# Shaping an antibody against the MlrC C-terminal domain-containing protein

An isoleucine on a target loop lies where the antibody's heavy and light chains both reach it. The target is the microcystin LR degradation protein MlrC C-terminal domain-containing protein, possibly just one domain of it. All structures and effects here come from computation, not experiment.

Target sequence: MQIGHIQGATRILGKSQGYIGLPLRDVVINCTVGGEGTPAMETAWFPTPKEIEAINAGAPIILRVLGTAHPPVMVETGEVPR

Starting antibody Fv: VH: EVKLEESGGGLVQPGGSMKLSCAASGFTFSDYYINWVRQSPEKGLEWVAEIENSLKNYAIYYAESVKERFTILRDDSKSSVYLQMNSLRAEDTGIYYCSRQSGNFPFLPGGGFDVWGAGTTVTVSS VL: DIQMTQSPTSLSASVGETVTITCRTSENVHGSVTWYQQKQGKSPQVLVYNADFLMDGVPSRFSGSGSGTQYSLKINSLQPEDFGTYYCQHLYGEPYTFGGGTKLEIK

Predicted starting complex, target first:
């Protein structure tokens, strides 16, 4: 998976700490888990051509969260580029 | 100082073999993906091979032009990567660089090849 | 394989001018483009990564832009030390193909 330029990015995480940077979009959502006005962060990821082949063959998307506390998360497809 | 240094280049006949070495210093070598890139006047910069880190089970990728003839290897205990080149052809002639792929470690590779060695020259000629 | 078509192949400009080098990709690379400078007798050095992120220590007169299949490197107010060869590369997946290069000569 390659990190993409999420449309409407609000900040770049980690660049001030010497990392190359993670473009992300801060949003506010209403959901049953966090309630009305729940803050969230969104990042956009693009599978490479070989990863697309693997996904078509039934490979899962692996989300790896460091640590022992897994936050509530959602994984979904974005809009198809024109 | 973050540094990569290639060695092992020279003159070789077509069909011959050669092993290149790349020694790293000044960074946590085992965290990074390492690539070989070659340069010639005819083809410019050409990516050759990649070896990933232990999180990716040291996955290896080759350019189609070198697949089954070249073998990339890494030794994290020596902070080194190697390129074994067999069945060499005139088109393999060039300057061979090792490079470090930058990334948001421990999370993500990406962001380009941010450290390059000075290169080692391979000449395949009869 | 994703082809990288870089233009122009060569460029001559005066100190203080602004130049733009372009790179077109055969497929959408989603901003995974890196720009390199190579001075004669040296290895390439990163200027810009992820299309528009300036590498630390690179002068702010360099900037990158683009999306999809079209990307550009802009050099404002050219300096004598900016001559050399410039390359684009995609990192959207193996193979990581390079553009053919742009030789920048200062008048």
């Amino acid at each position: 998976m390659q990190i993409g330029h999420i449309q409407g990015a609000t900040r770049i995480l980690g660049k001030s700490q010497g990392y190359i940077g993670l473009p992300l979009r801060d949003v506010v959502i209403n959901c049953t888990v966090g309630g009305e006005g729940t803050p969230a962060m969104e990042t956009a990821w693009f599978p490479t051509p070989k990863e697309i082949e693997a996904i078509n063959a039934g490979a899962p998307i692996i989300l790896r969260v460091l640590g022992t506390a897994h936050p509530p998360v959602m994984v979904e497809t974005g809009e198809v580029p024109r | 100082e973050v540094k990569l240094e290639e060695s092992g280049g020279g003159l070789v006949q077509p069909g011959g073999s050669m092993k290149l070495s790349c020694a790293a210093s000044g960074f946590t070598f085992s965290d990074y993906y390492i690539n070989w890139v070659r340069q010639s006047p005819e083809k410019g910069l050409e990516w050759v091979a990649e070896i990933e880190n232990s999180l990716k089970n040291y996955a290896i990728y080759y350019a189609e032009s070198v697949k089954e003839r070249f073998t990339i290897l890494r030794d994290d205990s020596k902070s080194s990567v190697y390129l074994q080149m067999n069945s060499l052809r005139a088109e393999d002639t060039g300057i061979y660089y090792c490079s470090r792929q930058s990334g948001n470690f421990p999370f993500l590779p990406g962001g380009g090849f941010d450290v390059w060695g000075a290169g080692t020259t391979v000449t395949v000629s009869s | 394989d994703i082809q990288m078509t870089q233009s122009p192949t060569s460029l001559s400009a005066s100190v203080g001018e602004t130049v733009t080098i372009t790179c077109r990709t055969s497929e959408n690379v989603h901003g995974s483009v890196t720009w390199y400078q190579q001075k004669q007798g040296k290895s390439p050095q990163v200027l810009v990564y992820n299309a528009d992120f300036l590498m630390d220590g690179v002068p702010s007169r360099f900037s990158g832009s683009g999306s999809g299949t079209q990307y550009s490197l802009k050099i404002n107010s050219l300096q004598p030390e900016d001559f050399g060869t410039y390359y684009c590369q995609h990192l959207y997946g193996e193979p990581y193909t390079f553009g053919g290069g742009t030789k920048l000569e200062i008048k």

That isoleucine is I20. Antibody residues are marked heavy or light, and unmarked residues belong to the target. Numbering is sequential along each chain. Each design is built on, and compared with, the best design so far.

## Around the I20 loop

What happens with heavy N57→D and heavy N104→Q? Heavy N57 in CDR-H2 has no steady contact, while heavy N104 in CDR-H3 rests on I20 and hydrogen-bonds to the G21 backbone. The pair is predicted to be tolerated, and the starting design stays. Heavy D57 remains uninvolved, but heavy Q104 touches I3 and I20 and forms backbone hydrogen bonds with G21 and L22. Heavy G103 and light M55 also engage I20, yet the extra contacts bring no clear gain.

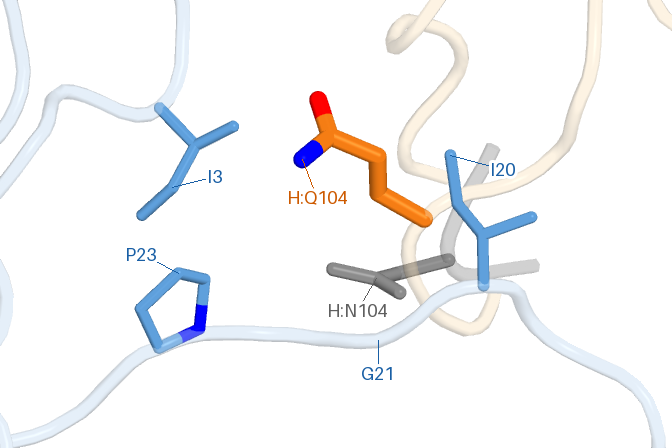
Heavy N104→Q near I3, I20, G21 and P23, with the old binder laid onto the new pose; close-ups show old side chains gray, new ones orange and the target blue. Throughout, dashed lines are the polar contacts of just the one model drawn; a bond that most other predictions lack is treated as absent in the text.

How do light Y49→D and light F53→M fare? Framework residue light Y49 touches I20 and hydrogen-bonds to its backbone, and light F53 in CDR-L2 covers H5, I12, G21 and P23. The changes are predicted to be tolerated but are not kept. Light D49 only grazes I20, light M53 retains just P23, and heavy N104 leaves I20. These thinner contacts do not explain the even result.

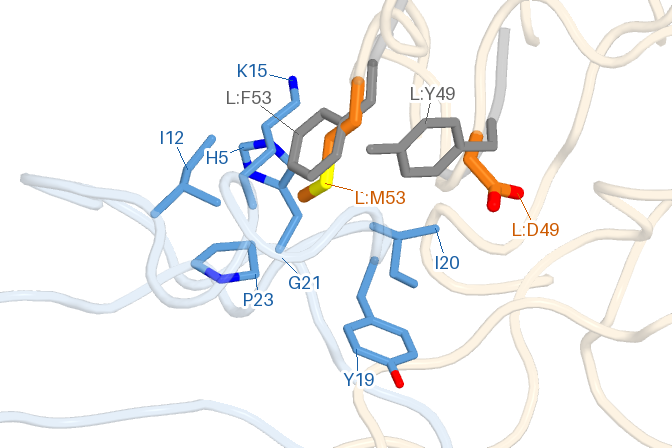
Light Y49→D and light F53→M near H5, I12, I20 and P23.

What about heavy F107→W with light F53→E? Heavy F107 lies against L66, and light F53 spans the patch from H5 to P23. The prediction is that they are damaging. No reliable pose emerges, so new contacts are unknown. A charge on this largely nonpolar patch may be costly, though the larger tryptophan could also contribute.

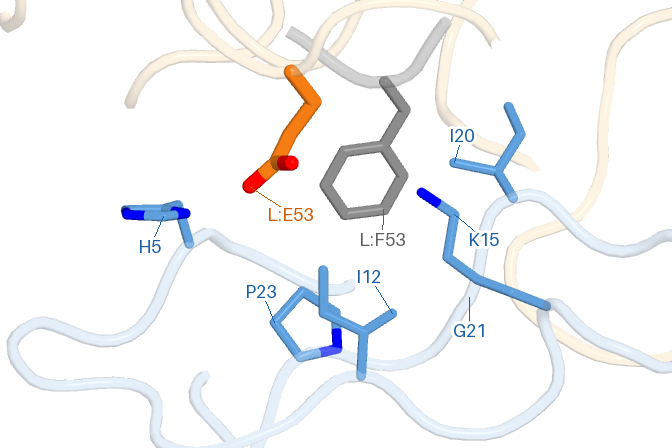
Light F53→E beside H5, I12, G21 and P23.

What follows from heavy G111→I and light S32→W? Heavy G111 brushes I20, and light S32 in CDR-L1 brushes Q2 and I3. This design is predicted to be damaging, and its placement is uncertain. Both mutations add bulk where there may be little room.

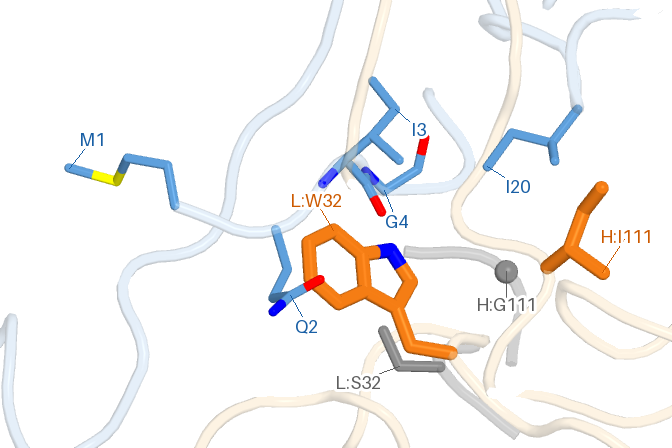
Light S32→W and heavy G111→I near Q2, I3 and I20, laid onto the earlier design's pose.

## The light-chain loops and their heavy-chain neighbours

How does light F53→T do alongside light G93→S? The phenylalanine covers the I12 and P23 patch, while the CDR-L3 glycine scarcely meets T48. Together they are predicted to be damaging, with no dependable pose. Threonine may be too short and polar for the patch, or the loop may need glycine's flexibility.

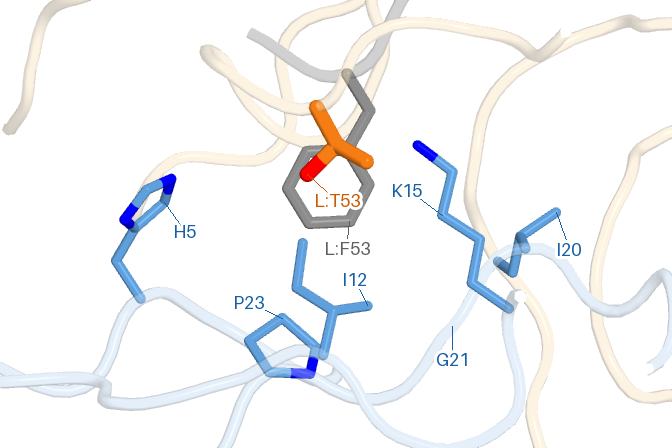
Light F53→T beside H5, I12, G21 and P23.

What do heavy L108→E and light L91→F do? Heavy L108 leans on W45, and light L91 hydrogen-bonds to Q2 through its backbone. Both together are predicted to be tolerated, leaving the starting design in place. Heavy E108 lies against Y19 instead, and light F91 just skims Q2. Neither original contact appears essential here.

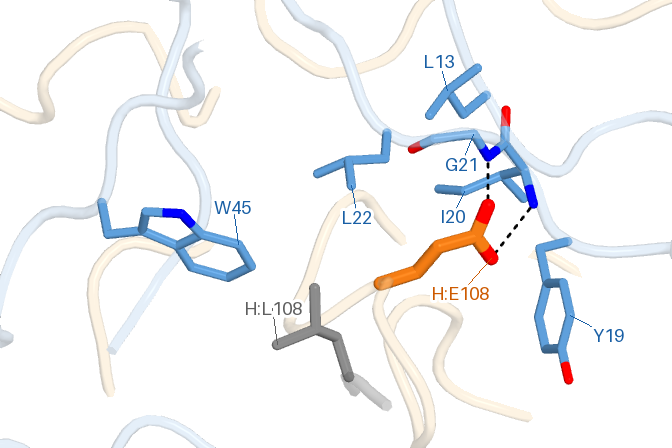
Heavy L108→E near Y19, I20, L22 and W45.

What comes of light F53→Y with light L54→I? Light F53 sits on its patch, and light L54 makes faint contact with K15. Although conservative, the mutations are predicted to be damaging and give no trustworthy pose. The patch may not accommodate a hydroxyl, or isoleucine's branching may disturb CDR-L2.

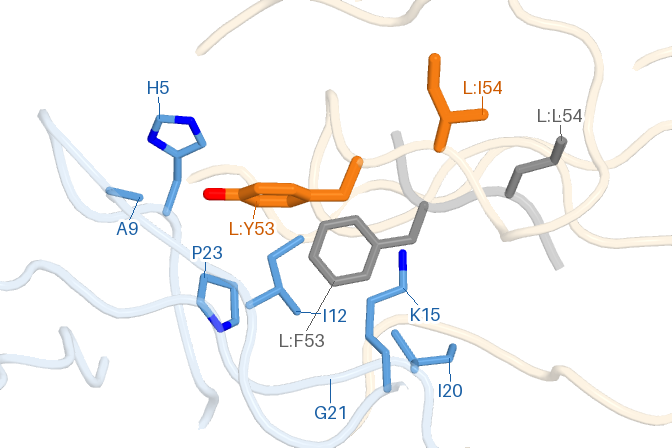
Light F53→Y and light L54→I near H5, I12, K15 and P23.

And heavy F105→V with light Y92→H? Heavy F105 grazes Y19, whereas light Y92 lies along F46, P47, T48 and P49 and hydrogen-bonds to the P47 backbone. A damaging effect is predicted, and the complex cannot be placed reliably. The smaller, more polar histidine probably covers this stretch less well, though the valine is not tested separately.

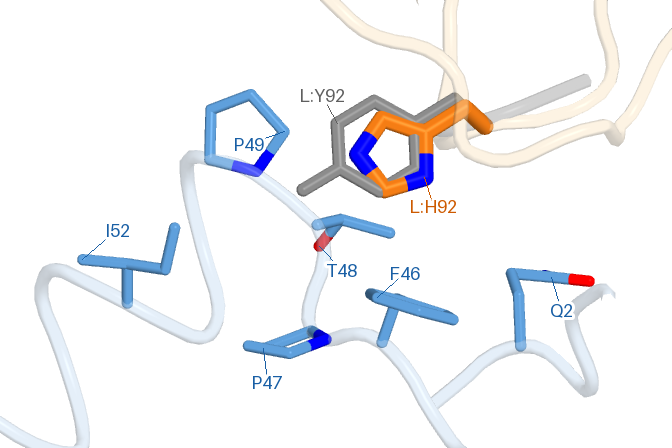
Light Y92→H beside F46, P47, T48 and P49.

## CDR-H3 and CDR-L2

How does the interface respond to heavy P106→V and light N50→L? Heavy P106 hardly reaches L66, and light N50 makes a backbone hydrogen bond to H5. The pair is predicted to be strongly advantageous, and this becomes the best design so far. Heavy V106 settles on L22, while light L50 keeps the H5 bond. Heavy L108 trades W45 for a backbone hydrogen bond with I20, and heavy N104 moves from I20 to Q2. Removing proline may let CDR-H3 refit against nonpolar surface, but leucine may share the credit.

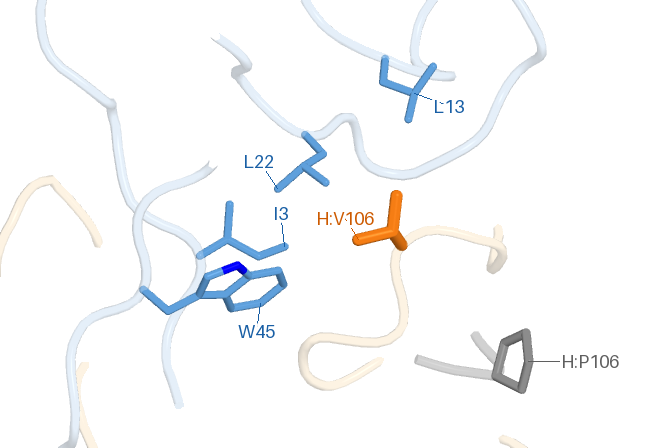
Heavy P106→V near I3, L13, L22 and W45, with the old binder laid onto the new pose.

What is the effect of heavy G110→K and light L50→W? The glycine passes lightly by G18 and I20, and the leucine's backbone bonds to H5. They are predicted to be severely damaging, and no convincing pose remains. Either large side chain could crowd the region around I20.

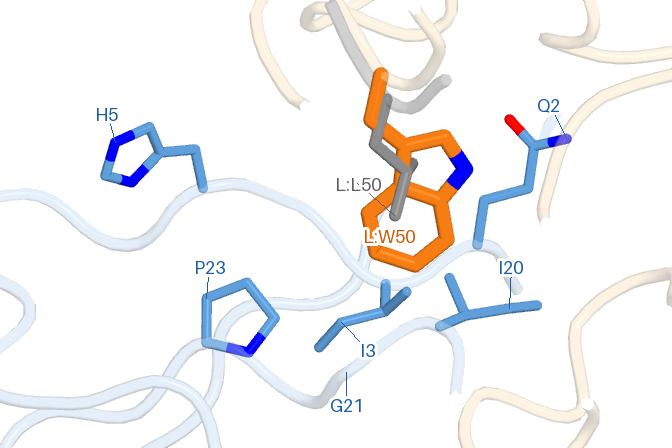
Light L50→W near I3, H5, I20 and P23.

Where do heavy L108→F and heavy G110→L lead? Heavy L108 pairs its backbone with that of I20, and heavy G110 skirts the same loop. This combination is predicted to be highly damaging. The pose shifts, putting heavy F108 on W45 and heavy L110 on I3, G21, L22 and P23. Light D56 gains a salt bridge to K15, but the backbone bonds to I20 and H5 disappear, as does heavy V106's contact with L22. The added bulk seems to displace a better arrangement.

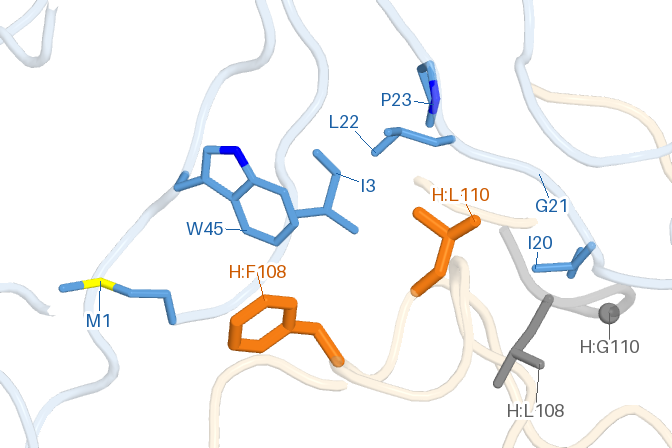
Heavy L108→F and heavy G110→L near I3, I20, L22 and W45, with the old binder laid onto the new pose.

## The F46 to K50 stretch and the I20 loop

What results from light L54→F and light Y92→L? Light L54 now has a backbone hydrogen bond to K15, and light Y92 touches Q2 and P47 to P49, bonding to the P47 backbone. The design is predicted to be damaging. Light F54 preserves the K15 bond, but light L92 holds only Q2 and P49, and heavy N104 loses Q2. The missing tyrosine ring and hydroxyl are the likelier cause.

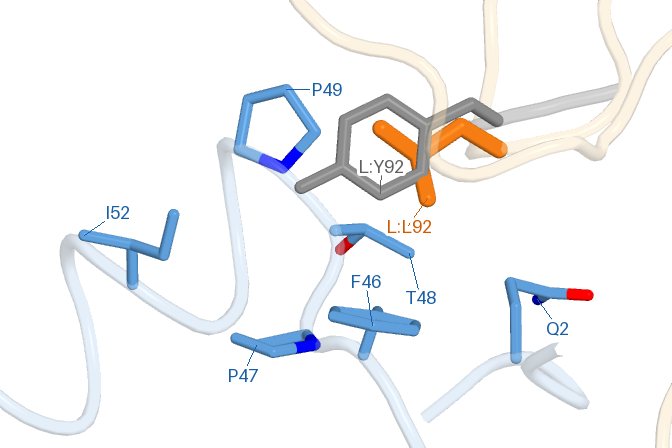
Light Y92→L near Q2, P47, T48 and P49.

How do light N28→F and light E94→I compare? Light N28 barely meets P81, while light E94 lies against K50 and forms a salt bridge with it. The predicted effect is very damaging, with the pose unresolved. Isoleucine cannot pair with lysine's charge, which may matter, as may the new ring in CDR-L1.

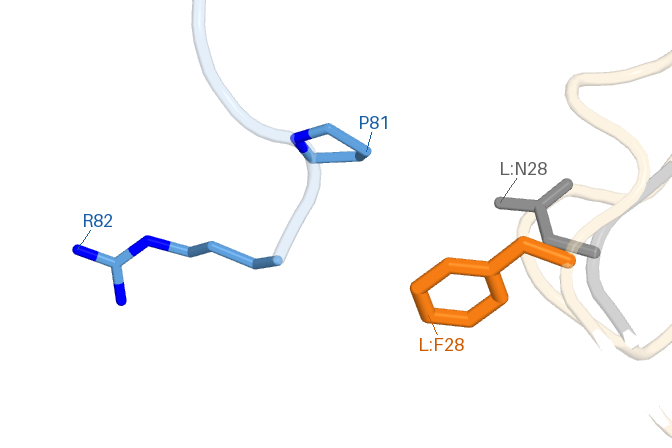
Light N28→F near P81 and R82.

What happens on making heavy V106→L and light H30→L? The valine rests on L22 and the CDR-L1 histidine on F46. These mutations are predicted to be strongly damaging, leaving no credible pose. Leucine may fit valine's space poorly, or F46 may prefer a flat ring as its partner.

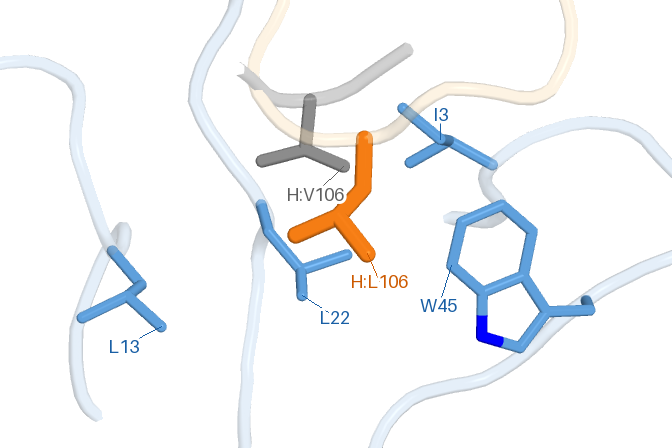
Heavy V106→L near I3, L13, L22 and W45.

What about heavy S102→D with light D52→S? Heavy S102 touches I20, and light D52 only brushes H5. The exchange is predicted to be advantageous, and it is carried forward as the best design so far. Both positions keep their contacts, and heavy N104 gains a hydrogen bond to the I3 backbone. Aspartate may help shape CDR-H3, or removing charge from CDR-L2 may help; the contacts cannot decide between them.

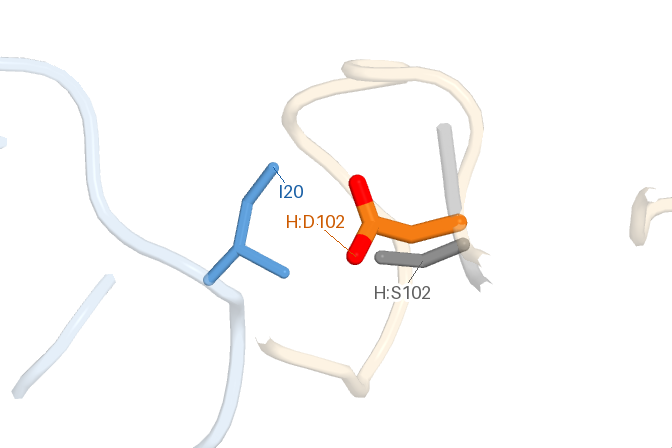
Heavy S102→D beside I20.

How do light H30→G and light L91→Y turn out? Light H30 sits against F46, and light L91 now just grazes Q2. They are predicted to be severely damaging, without a reliable pose. Since a ring at light 91 was tolerated earlier, suspicion falls on the lost histidine, although tyrosine's hydroxyl could also interfere.

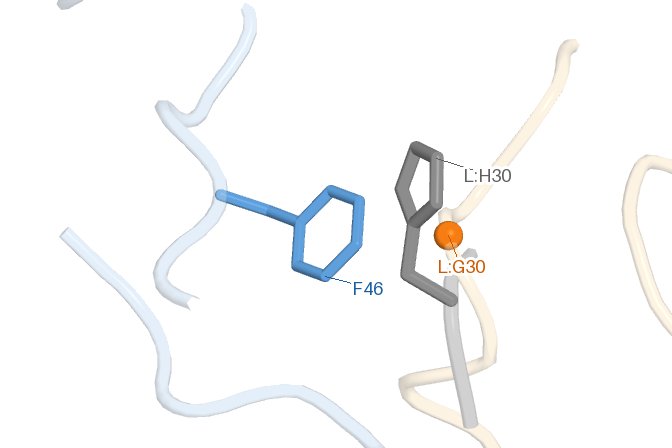
Light H30→G beside F46.

What do heavy D102→L and light Y92→T bring? Heavy D102 touches I20, while light Y92 spans Q2 and P47 to P49 and bonds to the P47 backbone. The outcome is predicted to be highly damaging, and the pose is uncertain. Threonine probably cannot match tyrosine's reach, and heavy 102 may prefer a small polar residue.

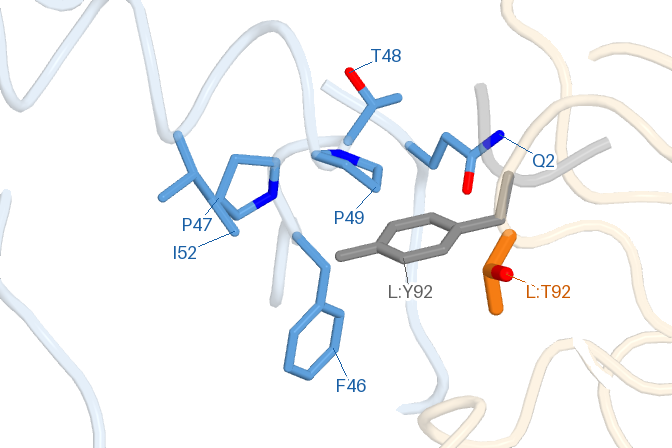
Light Y92→T near Q2, P47, T48 and P49.

## The whole interface

The best design overall carries heavy S102→D, heavy P106→V, light N50→L and light D52→S. It is predicted to be strongly advantageous relative to the start, although its modelled interface is only moderately certain.

Its sequence: VH: EVKLEESGGGLVQPGGSMKLSCAASGFTFSDYYINWVRQSPEKGLEWVAEIENSLKNYAIYYAESVKERFTILRDDSKSSVYLQMNSLRAEDTGIYYCSRQDGNFVFLPGGGFDVWGAGTTVTVSS VL: DIQMTQSPTSLSASVGETVTITCRTSENVHGSVTWYQQKQGKSPQVLVYLASFLMDGVPSRFSGSGSGTQYSLKINSLQPEDFGTYYCQHLYGEPYTFGGGTKLEIK

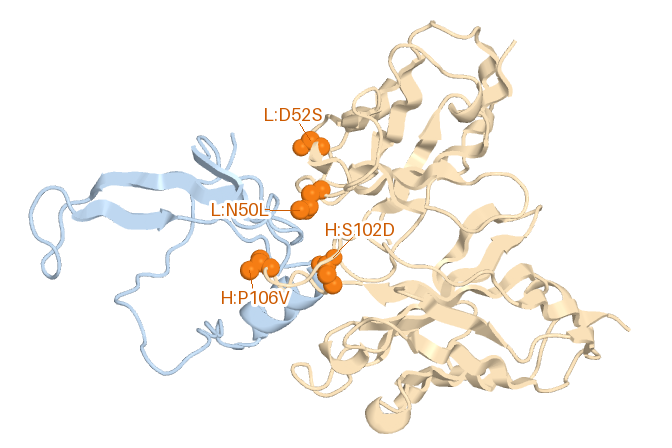
The whole final complex, with the target pale blue, the binder pale orange and the changed side chains as orange spheres.

Because mutations come in pairs, preferences at single positions remain inferences. Around I20, the predictions favor small polar heavy D102, a backbone hydrogen bond from heavy L108, and compact nonpolar heavy V106 against I3, L22 and W45. Heavy N104 and light S32 supply polar partners for Q2. Light Y49 also contacts I20, though it appears replaceable.

On the light chain, they favor leucine at 50 against I3, serine at 52, and a nonpolar side chain at 53 over I12 and P23. The F46 to P49 stretch appears to want rings: histidine at light 30 and tyrosine, with its hydrogen bond to P47, at light 92. Light E94 seems worth keeping, although its K50 salt bridge is not seen in the final model, where heavy Y61 touches that lysine.

The predictions argue against polar or charged groups at light 53, smaller residues at light 92, and loss of the ring at light 30. They also disfavor added bulk at heavy 110 and 111 or light 32, and tryptophan at light 50.